# Side-chain edits in a minibinder for an ECF sigma factor

The target is an RNA polymerase sigma-70 factor of the ECF subfamily, from Chitinophagaceae.

Target sequence: MSINQPYNEKELLLRIAEGDEQAFAMVFKQYFHHIYQLMLKYTNRHSDAEDIVQQAFVNVWEKRHLLVGIERLDKWLFTVAINEFRIRFRKSRVSDQYRQYLTEVFEEEYGSPEELLISKQQQAILKKALDGLSPKQQQAYLLSREEGLTYAEIAGKMGLEPTTVKEHMSRALKSIRTFILDHSQEFLLLMLLLRNLF

Starting binder: MTEKQLKIFLEELGELVYKYGDEESKKLYDEAMALLKAKDFDKMEKALKEFLKRRKEKKSEDEDDKIEQIIWFYLNALKMVKKVKKKQ

Here is the predicted structure of the unmutated complex.
């Protein structure tokens, strides 16, 4: 099924943010199974996957006021579930393996962080973070995210070594993460959109 | 998830159970509604779990059971309500 729905998802999000329990029930019914299947891939245990998704939806309801700025609810729900998974398994060696798998599944299922930005406010925050990068860091980041190029392809386009491109990307992602975290009054979603930094 | 949200889900379950369900499913629905009115969420959870266990024992491994999937969904909704109550 397409991640984007033909119904007015923005209206549902606004209703949920105002405390509309029926709207929340509709979202829960629509997305619970999908998010559960994703979490099952990482936990390999039905009960763990169930607990994570249950807690993720509890968190969504408790933080429902943040939904007014969300354009892609499915991606936001996935991000909340990943955060709950990381909290639950943070201290084990297994969490490093699952972190790697989460990155791969997130990219396959939802695409780049730019596709997940859903409000003018969130887009402005990311734009400010990108503006703080060096020209080389910004170019590498955009080629990777918007054109889907591998580091080797980016290196060819920029006249750099692939290891230098990897270094630019690492520094870019760290800088973006740091900027977003320093603006913690912004939405939780932005903290989790960046791969490999969480 | 609130008790009000759970009631909404159980009303939907009733419609599906009476349209597609057997007598066992209808009995479960009636029991679940009575337990919701009594606010006995522990007994509700037990009833839903026992129903799912019996359903799995009856079917072959590859059969698709729509009632089982629906009940499993509502068991998770109930567990979510209980998690919220524990936090408070």
């Amino acid at each position: 099924m397409s991640i984007n729905q033909p119904y007015n998802e923005k209206e549902l999000l606004l209703r949920i943010a105002e405390g509309d329990e029926q709207a929340f029930a509709m979202v829960f019914k629509q997305y619970f199974h999908h998010i559960y299947q994703l979490m099952l891939k990482y936990t390999n245990r039905h009960s763990d996957a169930e607990d994570i998704v249950q807690q993720a939806f509890v968190n969504v309801w408790e933080k429902r006021h943040l939904l007014v700025g969300i354009e892609r609810l499915d991606k936001w729900l996935f991000t909340v579930a990943i955060n709950e998974f990381r909290i639950r398994f943070r201290k084990s060696r297994v969490s490093d393996q699952y972190r790697q798998y989460l990155t791969e599944v997130f990219e396959e299922e939802y695409g780049s962080p730019e596709e997940l930005l859903i409000s003018k406010q969130q887009q402005a925050i990311l734009k400010k973070a990108l503006d703080g990068l060096s020209p080389k860091q910004q170019q590498a980041y955009l080629l990777s995210r918007e054109e889907g190029l591998t580091y080797a392809e980016i290196a060819g386009k920029m006249g750099l070594e692939p290891t230098t491109v990897k270094e630019h990307m690492s520094r870019a992602l760290k800088s973006i993460r740091t900027f977003i975290l320093d603006h913690s009054q912004e939405f939780l979603l932005l903290m989790l959109l960046l791969r490999n930094l969480f | 998830m609130t008790e009000k949200q759970l009631k909404i889900f159980l009303e939907e379950l009733g419609e599906l159970v009476y349209k597609y369900g057997d007598e066992e499913s209808k009995k479960l629905y009636d029991e679940a509604m009575a337990l919701l009115k009594a606010k006995d969420f522990d007994k509700m959870e037990k009833a839903l779990k026992e129903f799912l266990k019996r359903r799995k024992e009856k079917k072959s491994e590859d059969e698709d059971d729509k009632i089982e999937q629906i009940i499993w969904f509502y068991l998770n909704a109930l567990k979510m309500v209980k998690k919220v109550k524990k936090k408070q």

Every structure and binding outcome here comes from computation, not experiment.

## 1. F73E

The predicted effect of F73E on binding is unfavorable. In the parent, F73 on binder helix 4 rests against the target's F28, K29 and F32. The variant has no reliable pose. Glutamate could in principle pair with K29, but that probably cannot repay losing a ring beside two phenylalanines.

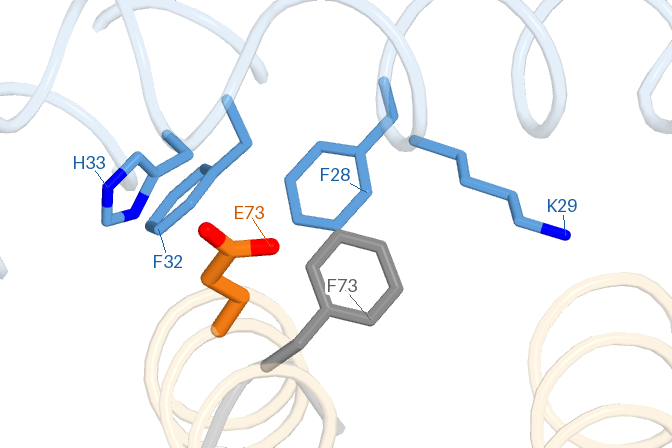
F73E overlaid on the parent's pose near target F28, K29, F32 and H33, with the old side chain gray, the new one orange and target residues blue. Dashes in these pictures mark polar contacts in a single prediction; the text goes by what most predictions agree on, which may be fewer bonds.

## 2. E12R/K83R

With E12R/K83R, interaction with the target is expected to be disfavored. The parent's E12, on helix 1, forms a salt bridge with target K29, while K83 lies against target Q54, near the target's like-charged R88. The variant's placement is uncertain. Reversing the charge beside K29 is a plausible cause, but the edits cannot be separated.

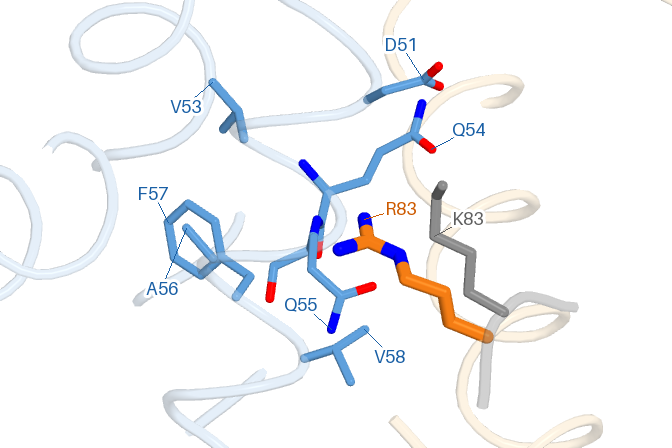
K83R overlaid on the parent's pose near target Q54, Q55 and V58.

## 3. I8T/M80H

The predicted effect of I8T/M80H is weaker binding. Binder I8 touches target Q22, and M80 sits in a hydrophobic patch formed by the target's F24, F28, F57 and V58. Both replacements are more polar, and no convincing complex emerges. Histidine may suit that patch poorly, though either edit could be responsible.

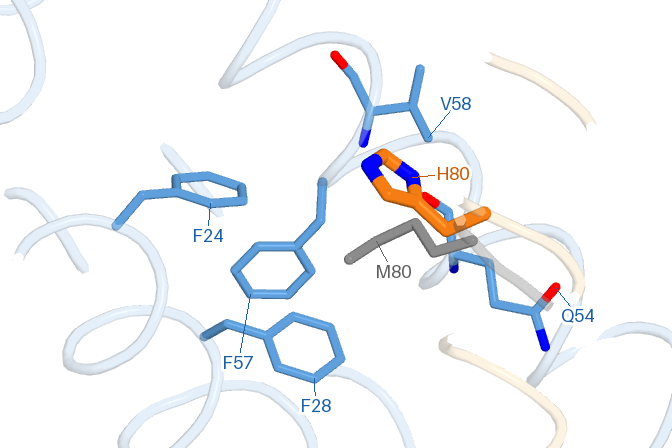
M80H overlaid on the parent's pose among target F24, F28, F57 and V58.

## 4. I8E

Following I8E, the complex is predicted to be less stable, and its pose is unreliable. The parent's isoleucine contacts only Q22 on the target. Glutamate might bring unwelcome charge near the target's acidic E21, but the contacts do not settle the cause.

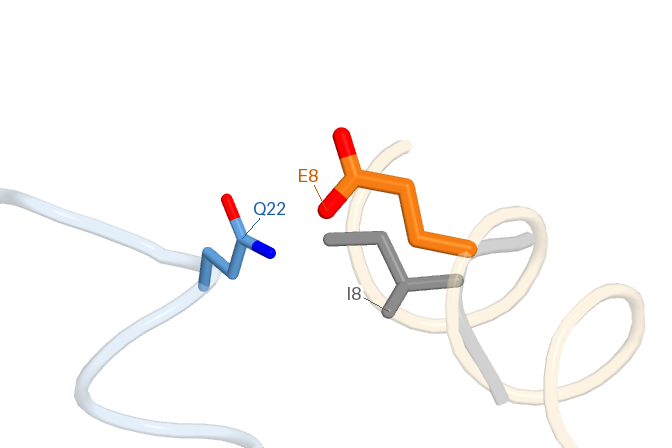
I8E overlaid on the parent's pose beside target Q22.

## 5. I8V/F73V

I8V/F73V has an unfavorable predicted effect, with no well-defined binding mode. Both positions stay hydrophobic but shrink, one facing target Q22 and the other target F28, K29 and F32. Valine probably cannot cover the surface that the F73 ring does, although this pair does not isolate that loss.

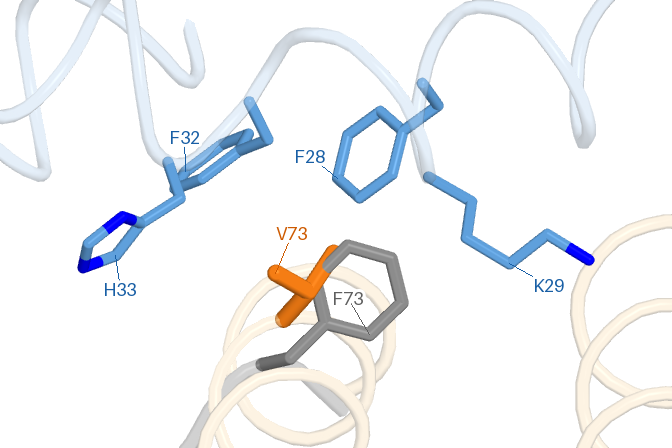
F73V beside target F28, K29, F32 and H33.

## 6. W72F

Under W72F, the modelled interaction is disfavored. W72, on helix 4, lies against the target's F32, Y36 and E50 and hydrogen-bonds to E50. Phenylalanine is still aromatic, but it is smaller and lacks the indole NH. Either difference could explain why the variant finds no dependable pose.

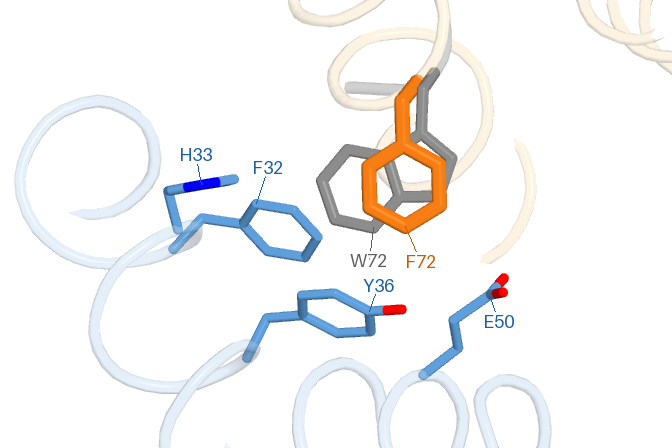
W72F beside target F32, H33, Y36 and E50.

## 7. M1E

M1E is expected to weaken binding, and it leaves the docking uncertain. The parent's N-terminal methionine rests on target F28. A carboxylate is presumably a poor partner for that ring, especially with the target's E21 nearby.

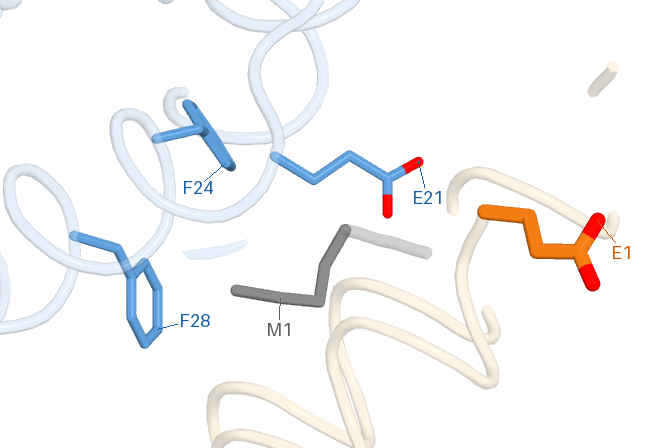
M1E overlaid on the parent's pose near target E21, F24 and F28.

## 8. W72L/N76V

After W72L/N76V, the computed complex is less stable and has no trustworthy pose. In the parent, both residues touch target F32 and E50, with W72 hydrogen-bonding to E50 and N76 to target Q54. Neither new side chain can form these bonds, which suggests that this partly polar surface needs more than hydrophobic cover.

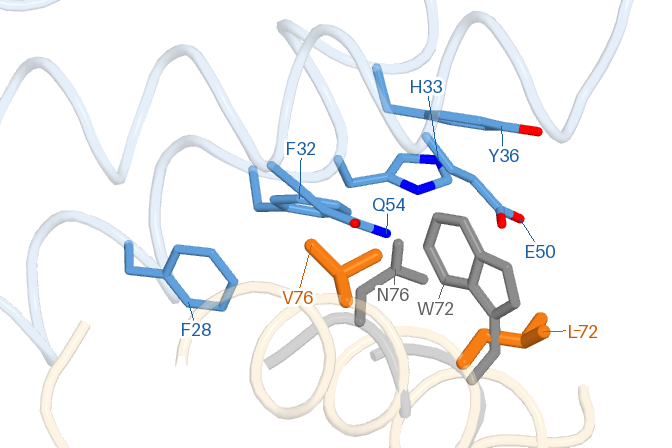
W72L/N76V overlaid on the parent's pose near target F32, Y36, E50 and Q54.

## 9. E12Q

The prediction for E12Q is unfavorable, again without a clear pose. Glutamine keeps roughly the shape of glutamate but cannot form the salt bridge with target K29. Together with the E12R-containing variant, this suggests that the negative charge itself matters.

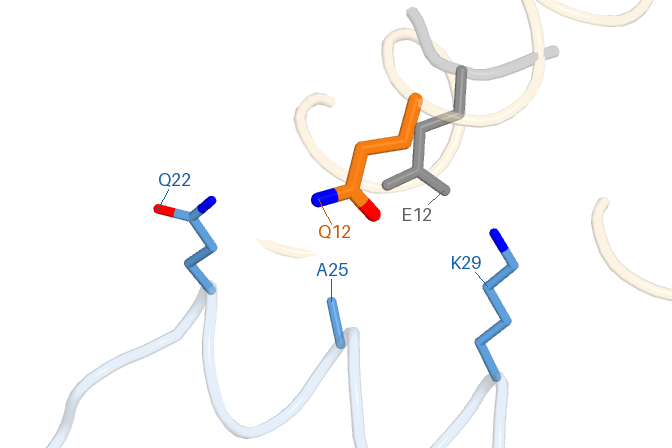
E12Q near target Q22, A25 and K29.

## 10. T2G/A77M

With T2G/A77M, interaction with the target is predicted to be favored, so this becomes the parent. The binder's T2 hydrogen-bonds to target E21, whereas G2 only grazes it. On helix 4, M77 meets target F28 as A77 does, but offers a longer nonpolar side chain.

Elsewhere, binder M1 gains a backbone hydrogen bond to E21 and contact with target W61, and binder Q5 reaches target A25. Binder M80 loses contact with target F57. Glycine may free the terminus to settle, and methionine may cover F28 better, but neither edit can be credited alone.

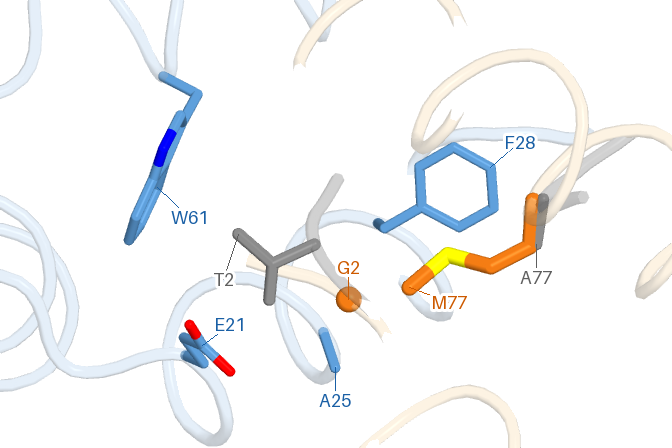
T2G/A77M with target E21, A25, F28 and W61.

## 11. M1K/F73Y

The expected effect of M1K/F73Y is much weaker binding, with no credible pose. The parent's M1 now lies against the target's E21, F24 and W61, and F73 still covers F28, K29 and F32. Adding a charge and a hydroxyl near these aromatic rings may be costly, though each edit's share is unknown.

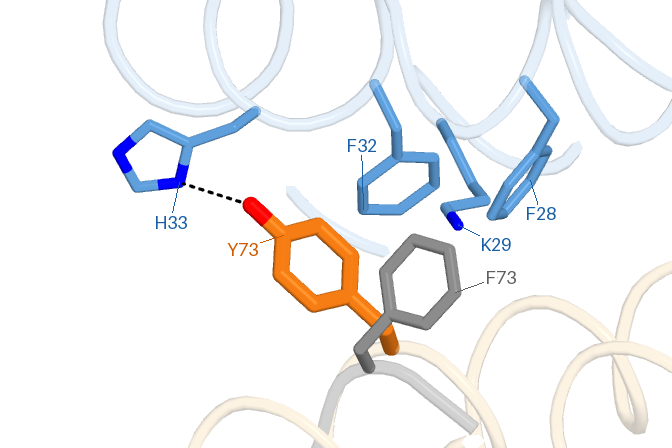
F73Y beside target F28, K29, F32 and H33.

## 12. Q69H

Following Q69H, the complex is predicted to be about equally stable, and the parent stays. Neither residue at this helix 4 position contacts the target consistently. Binder M1 loses its contact with target W61, at no evident cost.

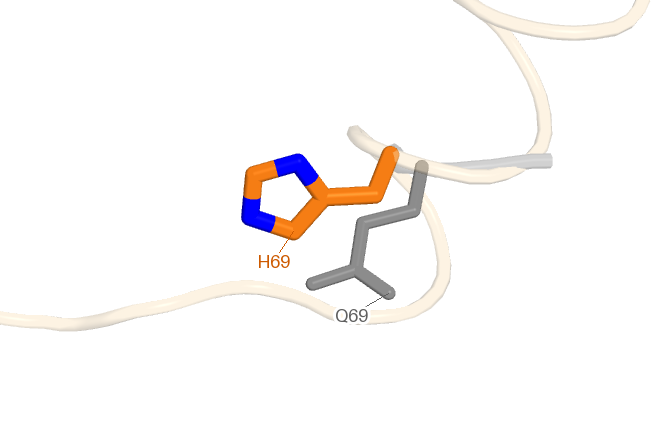
Q69H, with no target residue close enough to draw.

## 13. I8F

The computed effect of I8F is essentially neutral, so it is not kept. In this parent, I8 has no persistent target contact, and phenylalanine gains none. The extra bulk seems to be tolerated without being used.

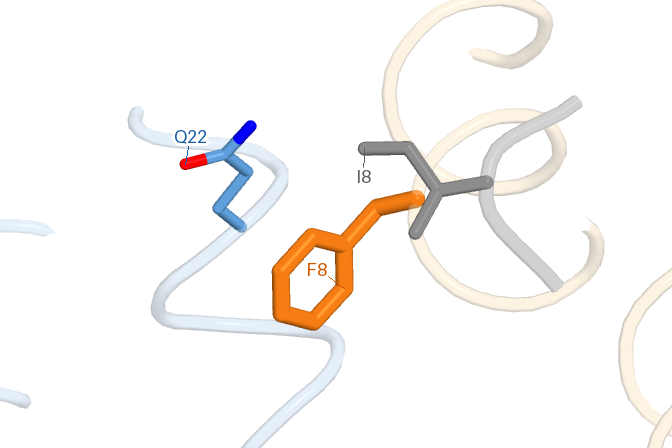
I8F near target Q22.

## 14. F73E

Under F73E, now on the T2G/A77M parent, the predicted interaction is disfavored. This time a pose survives: E73 only brushes target F28 and loses the ring's contacts with K29 and F32, forming no salt bridge. Binder I8, W72 and M80 pick up contacts with target Q22, H33 and F57, respectively, but these apparently cannot replace the aromatic packing.

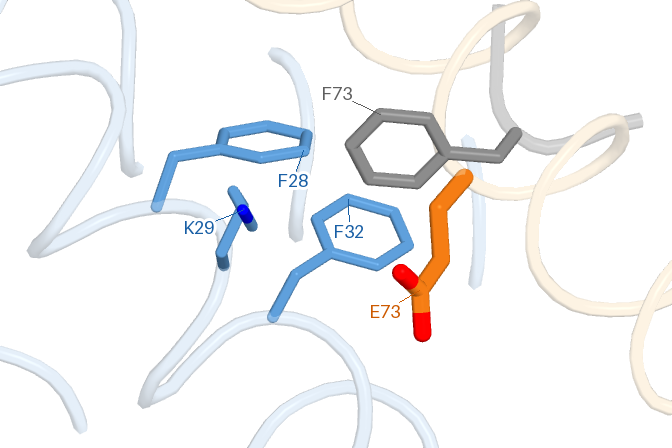
F73E beside target F28, K29 and F32.

## 15. M80E

M80E is expected to make binding far weaker, and no reliable complex is found. The parent's M80 nestles against target F24 and F28. Burying a carboxylate there would mean stripping away its water with little in return, a likely reason for the large loss.

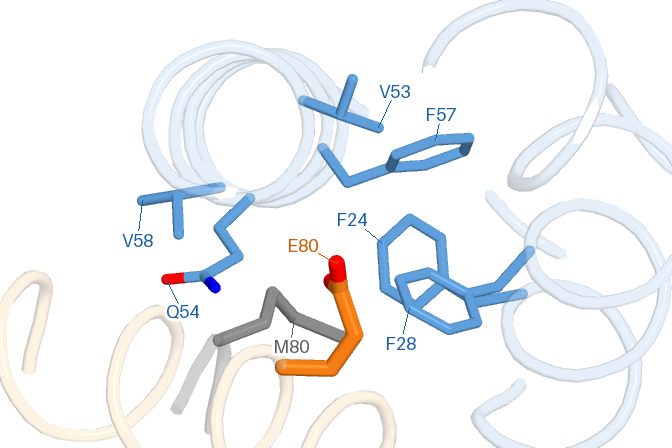
M80E overlaid on the parent's pose near target F24, F28, F57 and V58.

## 16. Q5M

After Q5M, the modelled complex is far more stable, and the edit is carried forward. On helix 1, Q5 lies along the target's E21, Q22 and A25. M5 instead packs against F24, A25 and F28, with a backbone hydrogen bond to E21. A flexible nonpolar side chain probably succeeds by reaching the aromatic patch that helix 4 also covers.

Binder I8 now touches target Q22 and binder F73 reaches target H33, while M1 gives up its F24 contact and its hydrogen bond to E21.

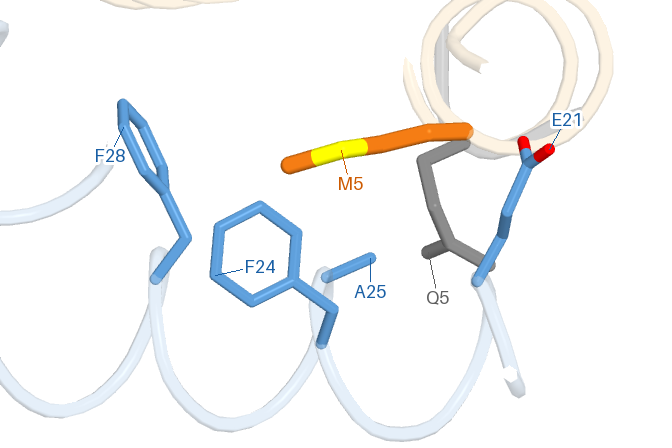
Q5M near target E21, F24, A25 and F28, with the old binder overlaid on the new pose.

## 17. A32M

The predicted effect of A32M is favorable, making this the parent. Position 32 is on binder helix 2, and neither alanine nor methionine has a lasting target contact. The interface contacts do not explain the gain.

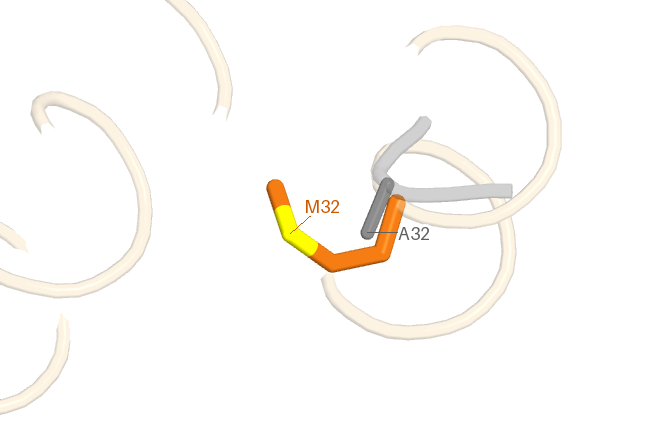
A32M, with no target residue close enough to draw.

## 18. I67V

With I67V, the interaction is expected to be largely unaffected, and the parent is retained. The edit trims a helix 4 side chain that has no consistent target contact before or after.

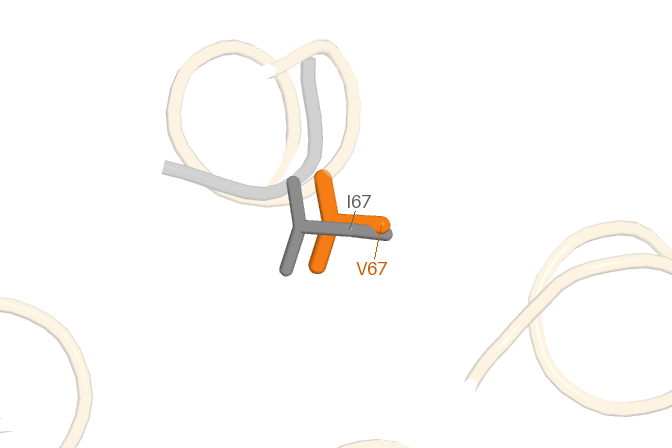
I67V, with no target residue close enough to draw.

## What this target wants from a binder

The best design carries T2G/Q5M/A32M/A77M. It has a confidently modelled interface and is predicted to bind far better than the starting binder.

Final binder: MGEKMLKIFLEELGELVYKYGDEESKKLYDEMMALLKAKDFDKMEKALKEFLKRRKEKKSEDEDDKIEQIIWFYLNMLKMVKKVKKKQ

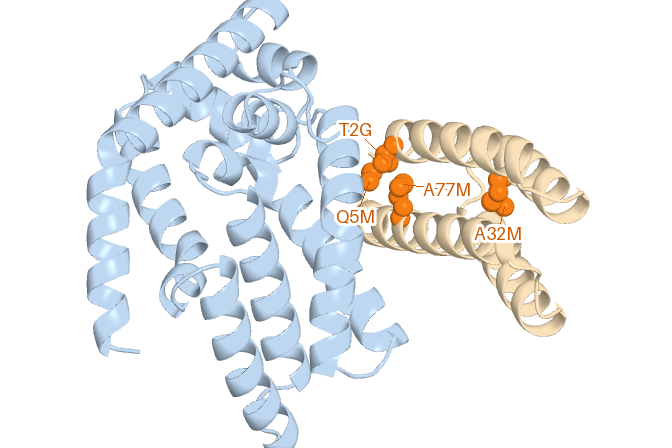
The final complex, with the target pale blue, the binder pale orange and side chains that differ from the start as orange spheres.

The predictions chiefly favor nonpolar cover for the target's aromatic surface, supplied by binder helices 1 and 4. The binder's M5, F73, M77 and M80 converge on target F28, with M5 and M80 also covering F24 and M80 reaching F57 and V58. Methionine at position 5 gives the clearest single predicted gain. Binder M1 and V84 extend the cover to target W61.

Around this core, the models favor matched polar partners: tryptophan at binder position 72 for the target's F32, Y36 and E50, and a negative charge at position 12 for target K29. The final design also pairs binder N76 and K83 with target Q54, and binder K87 with target E62, although no variant tests these individually. Backbone hydrogen bonds link the binder's N-terminal region to target E21.

The predictions argue against glutamate at binder positions 1, 8, 73 and 80, against replacing W72 with a smaller side chain, and against removing the charge of E12. The edits tried at positions 67 and 69, which lack steady target contacts, make little difference.